The target is a DUF4325 domain-containing protein.

Target sequence: MVLVQISNHVGRCYSNEDGKIIKDILKSHLDKGHNITVSFKDIDGVTSSFVNTAFIELLNEYEFDFIKKSIRFVNSTKQINDMIKDRFLFEVNRRKNLIIA

Starting minibinder sequence: MSAEERFRRFRREAEEYFRFELEDFKEELRGATLAEAIWYYKQGLIDGTVMYRYFLKRAGPDNPAKRRVAREFYEEFLRELREAFEEHRRALQ

In silico complex, binder last:
């Protein structure tokens, strides 16, 4: 179990650049088979751009079930939890529909 | 760093964050169905409040110039977000 405290790596969670820093850290651990605890301590909220780049883009390289098993979130607000959950569900469903088209 | 330089940096960051998020929203709209566009619009409203709260926190309660800048970019963001959504909705009809 590896702790990734976001506030130690970025000053805010509002841009693709902030998200890419976090994504690269997560990828290095996922590739090693580590389970990851992501902490939002000292973070009041996140934007869609950050969530997409840090977490949702992992779907480009890993299956959703693997991501769910490997990463858990702590010290998050309701806004953060809802943003992450809703965007994962939206994107997974959208990708299923694109296969049909 | 001078107070003037700190204010200019604050204003530049606010402009960049709101503009970037708006550009992301417009990109998400491309090819979106009406249902998807409504969902994206609701997320954009949340994004705006998150960014606005962040810049108000950085400005502090006793800096009316920075707080005015944050409000002005937030209000412009909301207007442009709605305009982009409405333009997309009309194009689908």
């Amino acid at each position: 179990m590896v702790l990734v405290q976001i506030s130690n790596h970025v000053g805010r969670c509002y841009s693709n650049e902030d998200g890419k820093i976090i994504k690269d850290i997560l990828k290095s651990h996922l590739d090693k088979g580590h389970n990851i605890t992501v902490s939002f301590k000292d973070i009041d909220g996140v934007t869609s751009s950050f969530v997409n780049t840090a977490f949702i883009e992992l779907l480009n390289e890993y299956e959703f079930d693997f991501i769910k098993k490997s990463i858990r979130f702590v010290n998050s607000t309701k806004q953060i939890n809802d943003m992450i959950k809703d965007r994962f569900l939206f994107e997974v469903n959208r990708r299923k529909n694109l296969i049909i088209a | 760093m001078s107070a003037e330089e700190r204010f200019r940096r604050f204003r530049r960051e606010a402009e960049e964050y709101f503009r970037f998020e708006l550009e992301d929203f417009k990109e998400e709209l491309r090819g979106a169905t009406l249902a998807e566009a409504i969902w994206y619009y609701k997320q954009g409203l949340i994004d705006g409040t998150v960014m606005y709260r962040y810049f108000l926190k950085r400005a502090g309660p006793d800096n009316p110039a920075k707080r005015r800048v944050a409000r002005e970019f937030y209000e412009e963001f909301l207007r442009e977000l709605r305009e982009a959504f409405e333009e997309h909705r009309r194009a689908l009809q």

Nothing here was measured experimentally: every structure and every outcome is a computational prediction.

## Variant 1: Y17F and V50L

Together, Y17F and V50L give a poorer predicted binder than the starting design. On the binder's first helix, Tyr17 packs against the target's Tyr14, whereas Phe17 lies against target Thr47. On the second helix, Val50 nestles among target Tyr14, Gly45, Val46 and Thr47, but Leu50 only grazes Gln79 and Met83. Binder Lys57 also loses its salt bridge to target Asp44. The start remains the working design.

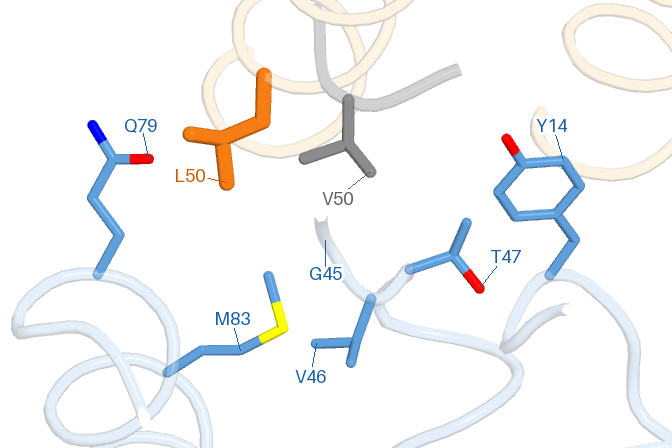
V50L near target Tyr14, Gly45, Val46, Thr47, Gln79 and Met83, with the old side chain in gray, the new one in orange and target residues in blue. The close-ups each come from a single predicted structure, whose polar contacts are dashed; only those that persist from model to model count as bonds in the text.

## Variant 2: V50L

V50L alone makes a much poorer predicted binder and is dropped. The binder can no longer be placed on the target with confidence. Leucine probably reaches too far for the space that valine fills against the target's loops, though the contacts do not explain why it does less harm alongside Y17F.

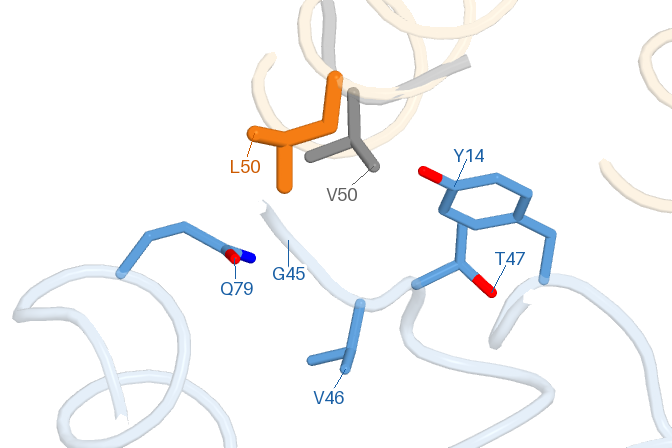
V50L superimposed on the working design's pose, with target Tyr14, Gly45, Val46, Thr47 and Gln79.

## Variant 3: W39F

With W39F, on the second helix, the design is a much better predicted binder. Both rings pack against target Asp86, Arg87 and Phe90, but nearby, binder Gln43 now packs against and hydrogen-bonds to Arg87, and binder Ile46 meets target Met83. The smaller ring may let the helix settle closer, outweighing a lost hydrogen bond between binder Asp24 and target Ser49. This becomes the working design.

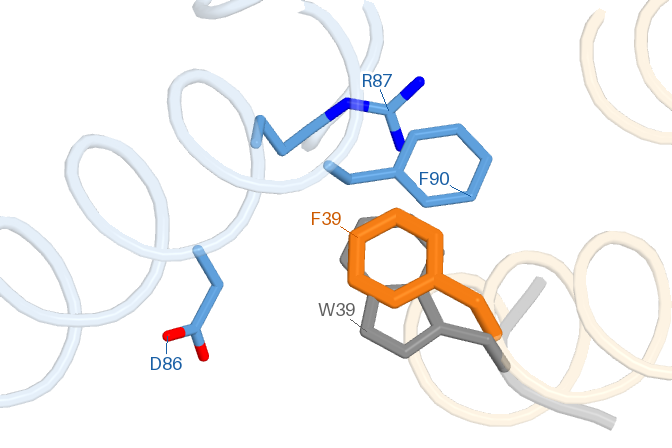
W39F beside target Asp86, Arg87 and Phe90.

## Variant 4: D47G

D47G yields a much poorer predicted binder, with no reliably modelled position on the target. Asp47, midway along the binder's second helix, rests against target Thr47 and Ser48 and hydrogen-bonds to the backbone and side chain of Ser48. Glycine removes this likely anchor and may also loosen the helix, so the change is discarded.

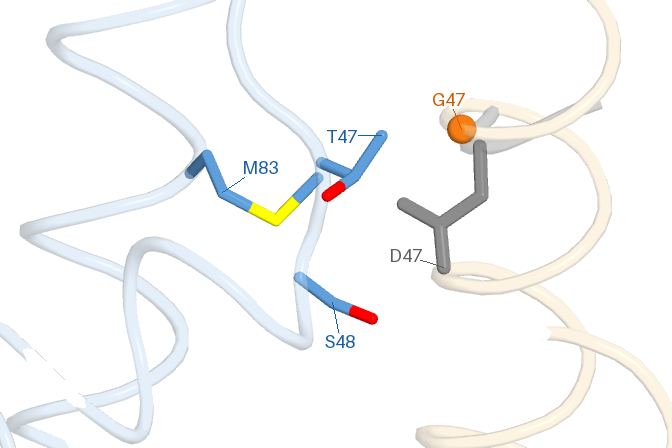
D47G overlaid on the working design's pose, with target Thr47, Ser48 and Met83.

## Variant 5: D47S

The D47S variant is also a much poorer predicted binder. Ser47 only brushes target Val46, Ser48 and Met83. Binder Glu21 switches its hydrogen bonding from target Ser49 to Ser48, and binder Gln43 loses its bond to target Arg87. A short hydroxyl side chain apparently cannot stand in for the carboxylate, and Asp47 stays.

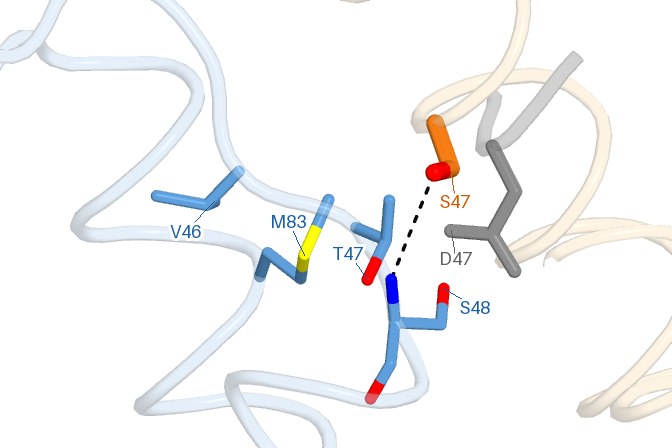
D47S with target Val46, Thr47, Ser48 and Met83.

## Variant 6: M51I

M51I produces a better predicted binder. One helical turn beyond Asp47, binder Met51 hardly reaches target Thr47, while Ile51 packs against it. The hydrogen bond from binder Asp24 to target Ser49 also returns. A branched side chain plausibly presents a firmer surface here than flexible methionine. The change joins the working design.

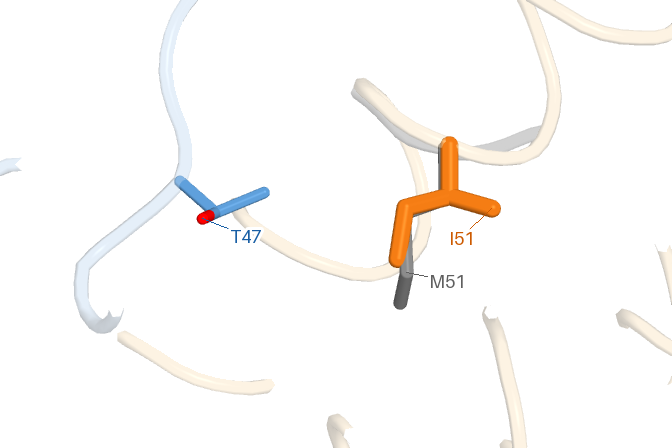
M51I next to target Thr47.

## Variant 7: D47Q and Y54M

Combining D47Q with Y54M gives a poorer predicted binder. Gln47 leaves target Ser48 to bond with the backbone of Val46 and lean on Met83. Further along the second helix, Tyr54 bonds to target Arg12 and packs against it and Tyr14, whereas Met54 lies against target Asp44 and Gly45. The whole binder shifts. Earlier variants make the loss of Asp47 a likely cause, but the changes are not separated, and neither is kept.

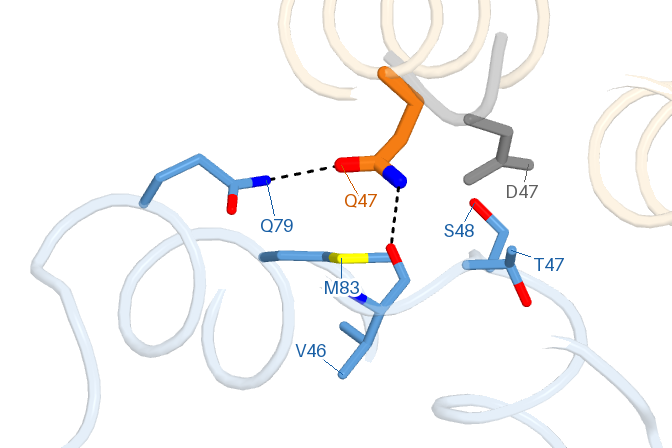
D47Q among target Val46, Thr47, Ser48, Gln79 and Met83.

## Variant 8: K57R

K57R leaves predicted binding about the same. Either side chain, near the end of the second helix, forms a salt bridge with target Asp44, suggesting that positive charge matters more here than shape. The working design keeps Lys57.

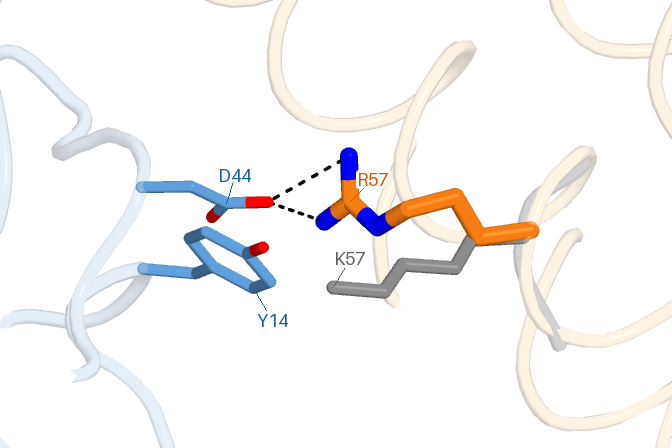
K57R with target Tyr14 and Asp44.

## Variant 9: F20E and D24N

The variant carrying F20E and D24N, both on the first helix, is a better predicted binder. Phe20 has no consistent partner in the working design, but Glu20 packs against target Ser15 and hydrogen-bonds to the backbone of Asn16. Asn24 keeps aspartate's bond to target Ser49 and also reaches Asn16, while binder Glu21 gains a bond to target Thr47. Hydrogen-bonding groups seem to suit this polar patch. Neither change can be credited alone, and both are carried forward.

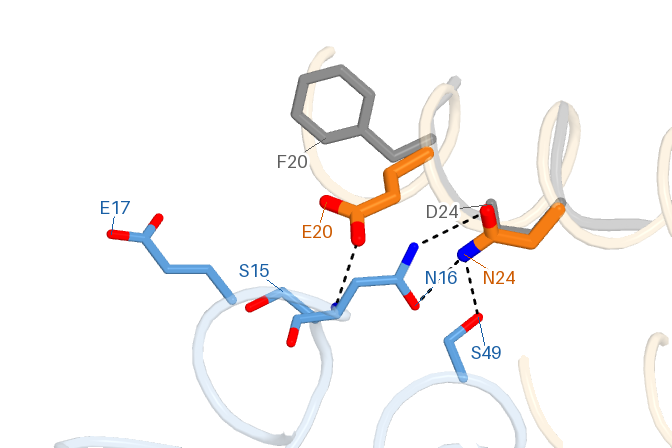
F20E and D24N with target Ser15, Asn16, Glu17 and Ser49.

## Variant 10: Y17K and K57M

Y17K with K57M makes a poorer predicted binder. Binder Tyr17 bonds to target Arg12 and packs against it and Tyr14, whereas Lys17 merely skims target Ser15. Uncharged Met57 gives up the salt bridge to target Asp44. Either loss could be responsible, as could placing a positive lysine near Arg12. Both changes are set aside.

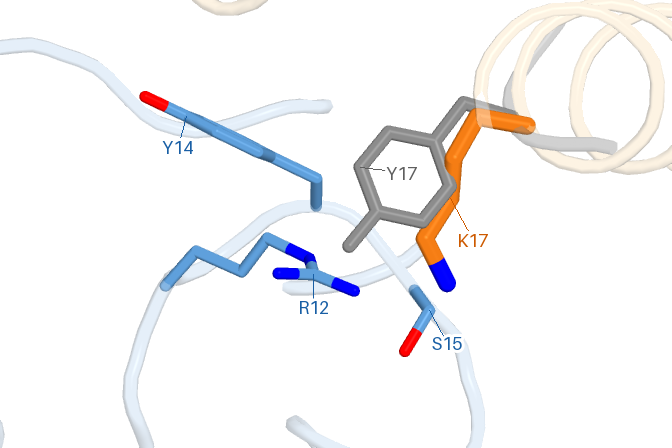
Y17K near target Arg12, Tyr14 and Ser15.

## Variant 11: Y54G and R58E

Y54G and R58E together give a better predicted binder. Gly54 gives up tyrosine's hold on target Arg12 and scarcely meets Tyr14. However, where binder Arg58 has no stable contact, Glu58 forms a salt bridge with Arg12, as does Glu13 from the binder's first helix. The charge reversal probably suits the target's arginine, and removing the ring may give it room, though these effects are not isolated. Both changes enter the working design.

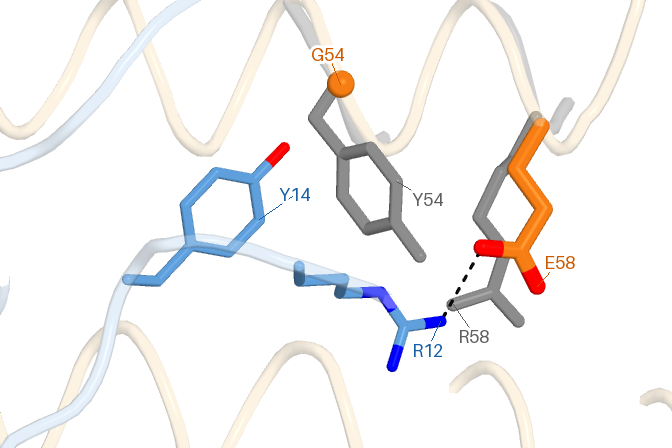
Y54G and R58E with target Arg12 and Tyr14.

## Variant 12: E21N

The E21N variant is a comparable predicted binder. On the first helix, Glu21 packs against target Thr47 and bonds to Ser48 and Ser49. Asn21 keeps the packing and the Ser49 bond, trading Ser48 for bonds to target Thr47 and the Tyr14 backbone. The exchange appears even, and Glu21 stays.

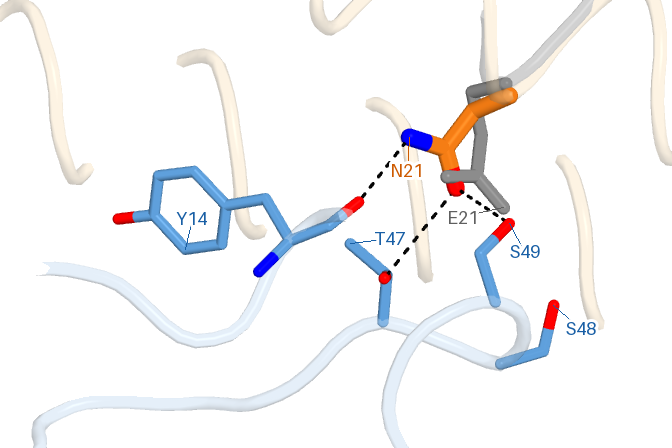
E21N among target Tyr14, Thr47, Ser48 and Ser49.

## Variant 13: E36D

E36D makes no clear difference to predicted binding. Early in the second helix, both acids rest against target Phe90, so this contact seems to tolerate a shorter side chain. The working design retains Glu36.

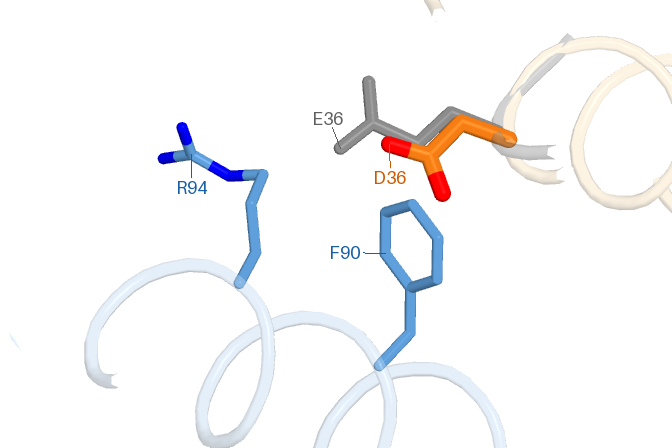
E36D beside target Phe90 and Arg94.

## Variant 14: E13W

With E13W, the design is neither a better nor a poorer predicted binder. Binder Glu13's salt bridge to target Arg12 gives way to tryptophan packing against the same residue. Aromatic rings can interact favorably with arginine, which may offset the lost charge pair. The change is not adopted.

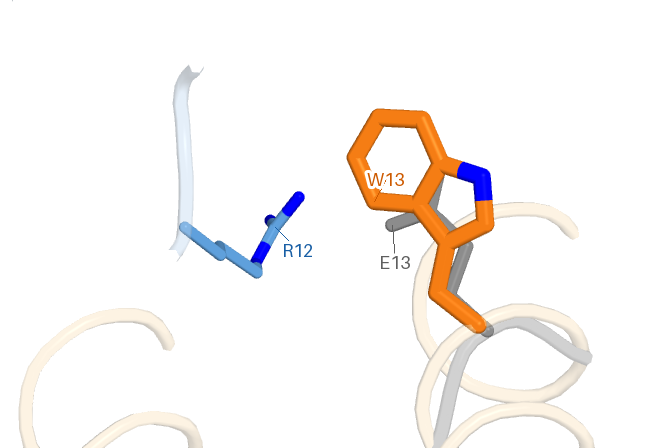
E13W next to target Arg12.

## Variant 15: I51L

I51L gives a roughly equivalent predicted binder. Both isomers pack against target Tyr14 and Thr47, so binder position 51 appears to have room for leucine, unlike its neighbor at 50. Ile51 remains.

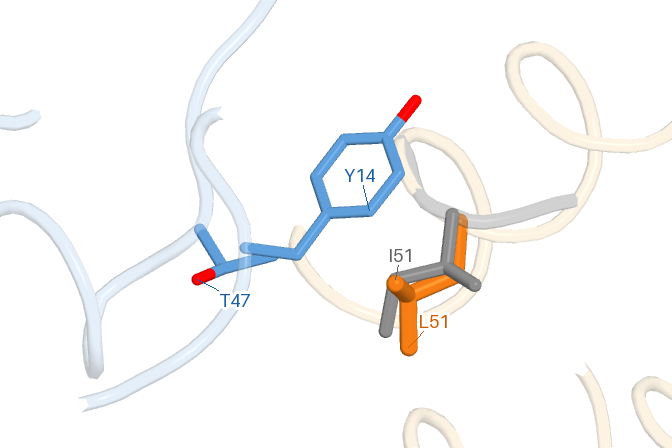
I51L with target Tyr14 and Thr47.

## Variant 16: E21D and E28L

Pairing E21D with E28L leaves predicted binding about level. Of Glu21's contacts, the shorter Asp21 keeps only the bond to target Ser49. Further along the first helix, Glu28 bonds to target Asn52 and forms a salt bridge with Arg87, both of which Leu28 only grazes. New packing elsewhere, including binder Phe55 against target Tyr14, may compensate. Neither change is kept.

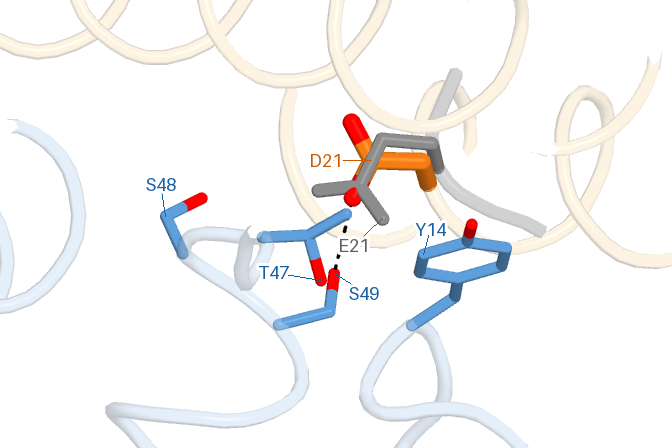
E21D near target Tyr14, Thr47, Ser48 and Ser49.

## Variant 17: E20I

E20I results in a similar predicted binder and is not carried forward. Ile20 still packs against target Ser15 but cannot make glutamate's hydrogen bonds to Asn16. Meanwhile, binder Tyr17 gains a bond to target Asp18, and binder Glu21 loses its bond to target Ser48. Glu20's hydrogen bonds thus seem dispensable, a reason not to credit them with the gain in variant 9.

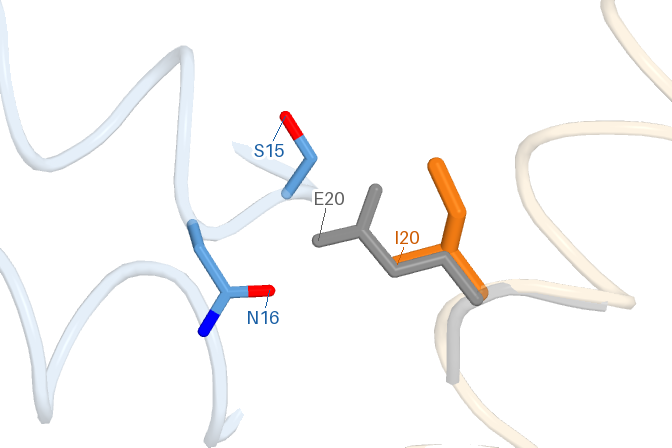
E20I beside target Ser15 and Asn16.

## Variant 18: Y17R and F39V

The combination of Y17R and F39V is a poorer predicted binder. Binder Tyr17 covers target Arg12, Tyr14 and Ser15, while Arg17 meets only Tyr14. Val39 keeps target Phe90 but loses Asp86 and Arg87. Binder Glu13's salt bridge and Glu20's bonds to target Asn16 also disappear. Either ring may supply a breadth of packing that its replacement lacks, and the working design keeps both.

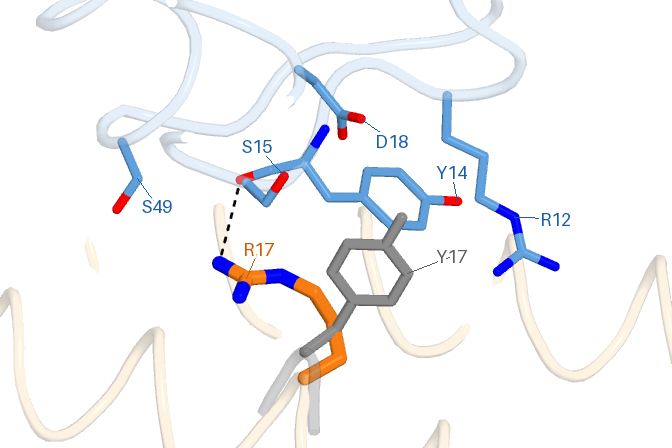
Y17R with target Arg12, Tyr14, Ser15, Asp18 and Ser49.

## Variant 19: E21Q and F55Q

E21Q and F55Q give a predicted binder on a par with the working design. Gln21 keeps its contacts with target Thr47 and Ser49 and bonds to the Tyr14 backbone instead of Ser48. On the second helix, Gln55 loses phenylalanine's packing against target Arg12, which also parts from binder Glu13 and Tyr17. The contacts do not explain why these losses cost so little. Neither change is adopted.

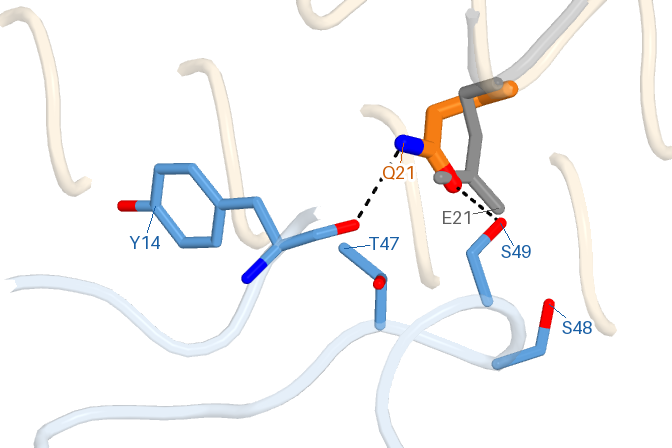
E21Q among target Tyr14, Thr47, Ser48 and Ser49.

## What this target wants from a binder

The best design overall is variant 11, which carries F20E, D24N, W39F, M51I, Y54G and R58E. It is a much better predicted binder than the start, and its interface is modelled with confidence.

Final sequence: MSAEERFRRFRREAEEYFREELENFKEELRGATLAEAIFYYKQGLIDGTVIYRGFLKEAGPDNPAKRRVAREFYEEFLRELREAFEEHRRALQ

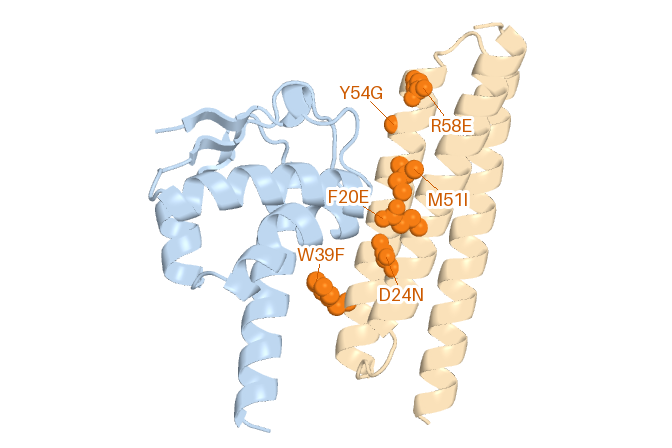
The final complex, with the target in pale blue, the binder in pale orange and the side chains that differ from the start as orange spheres.

The predictions favor a closely fitted second helix. Binder position 47 wants aspartate, hydrogen-bonded to target Ser48. Position 50 wants compact valine against target Tyr14, Gly45 and Val46, and position 51 isoleucine or leucine against target Tyr14 and Thr47. At position 39, phenylalanine is strongly preferred to tryptophan for covering target Asp86, Arg87 and Phe90.

Around this core, where the evidence comes largely from paired changes, the predictions favor binder Tyr17 against target Tyr14 and a positive side chain at 57 facing target Asp44. They also favor binder Glu20 with Asn24 near target Asn16, and binder Gly54 with Glu58 near target Arg12. Binder positions 13, 20, 21, 28, 36 and 55 tolerate alternatives, although every side chain tried at 21 is polar and bonds to target Ser49.

The clearest things to avoid, by these predictions, are replacing binder Asp47, enlarging Val50 to leucine and placing tryptophan at 39. Lysine or arginine at 17, valine at 39 and methionine at 54 or 57 are also suspect, but each was tried only alongside another change.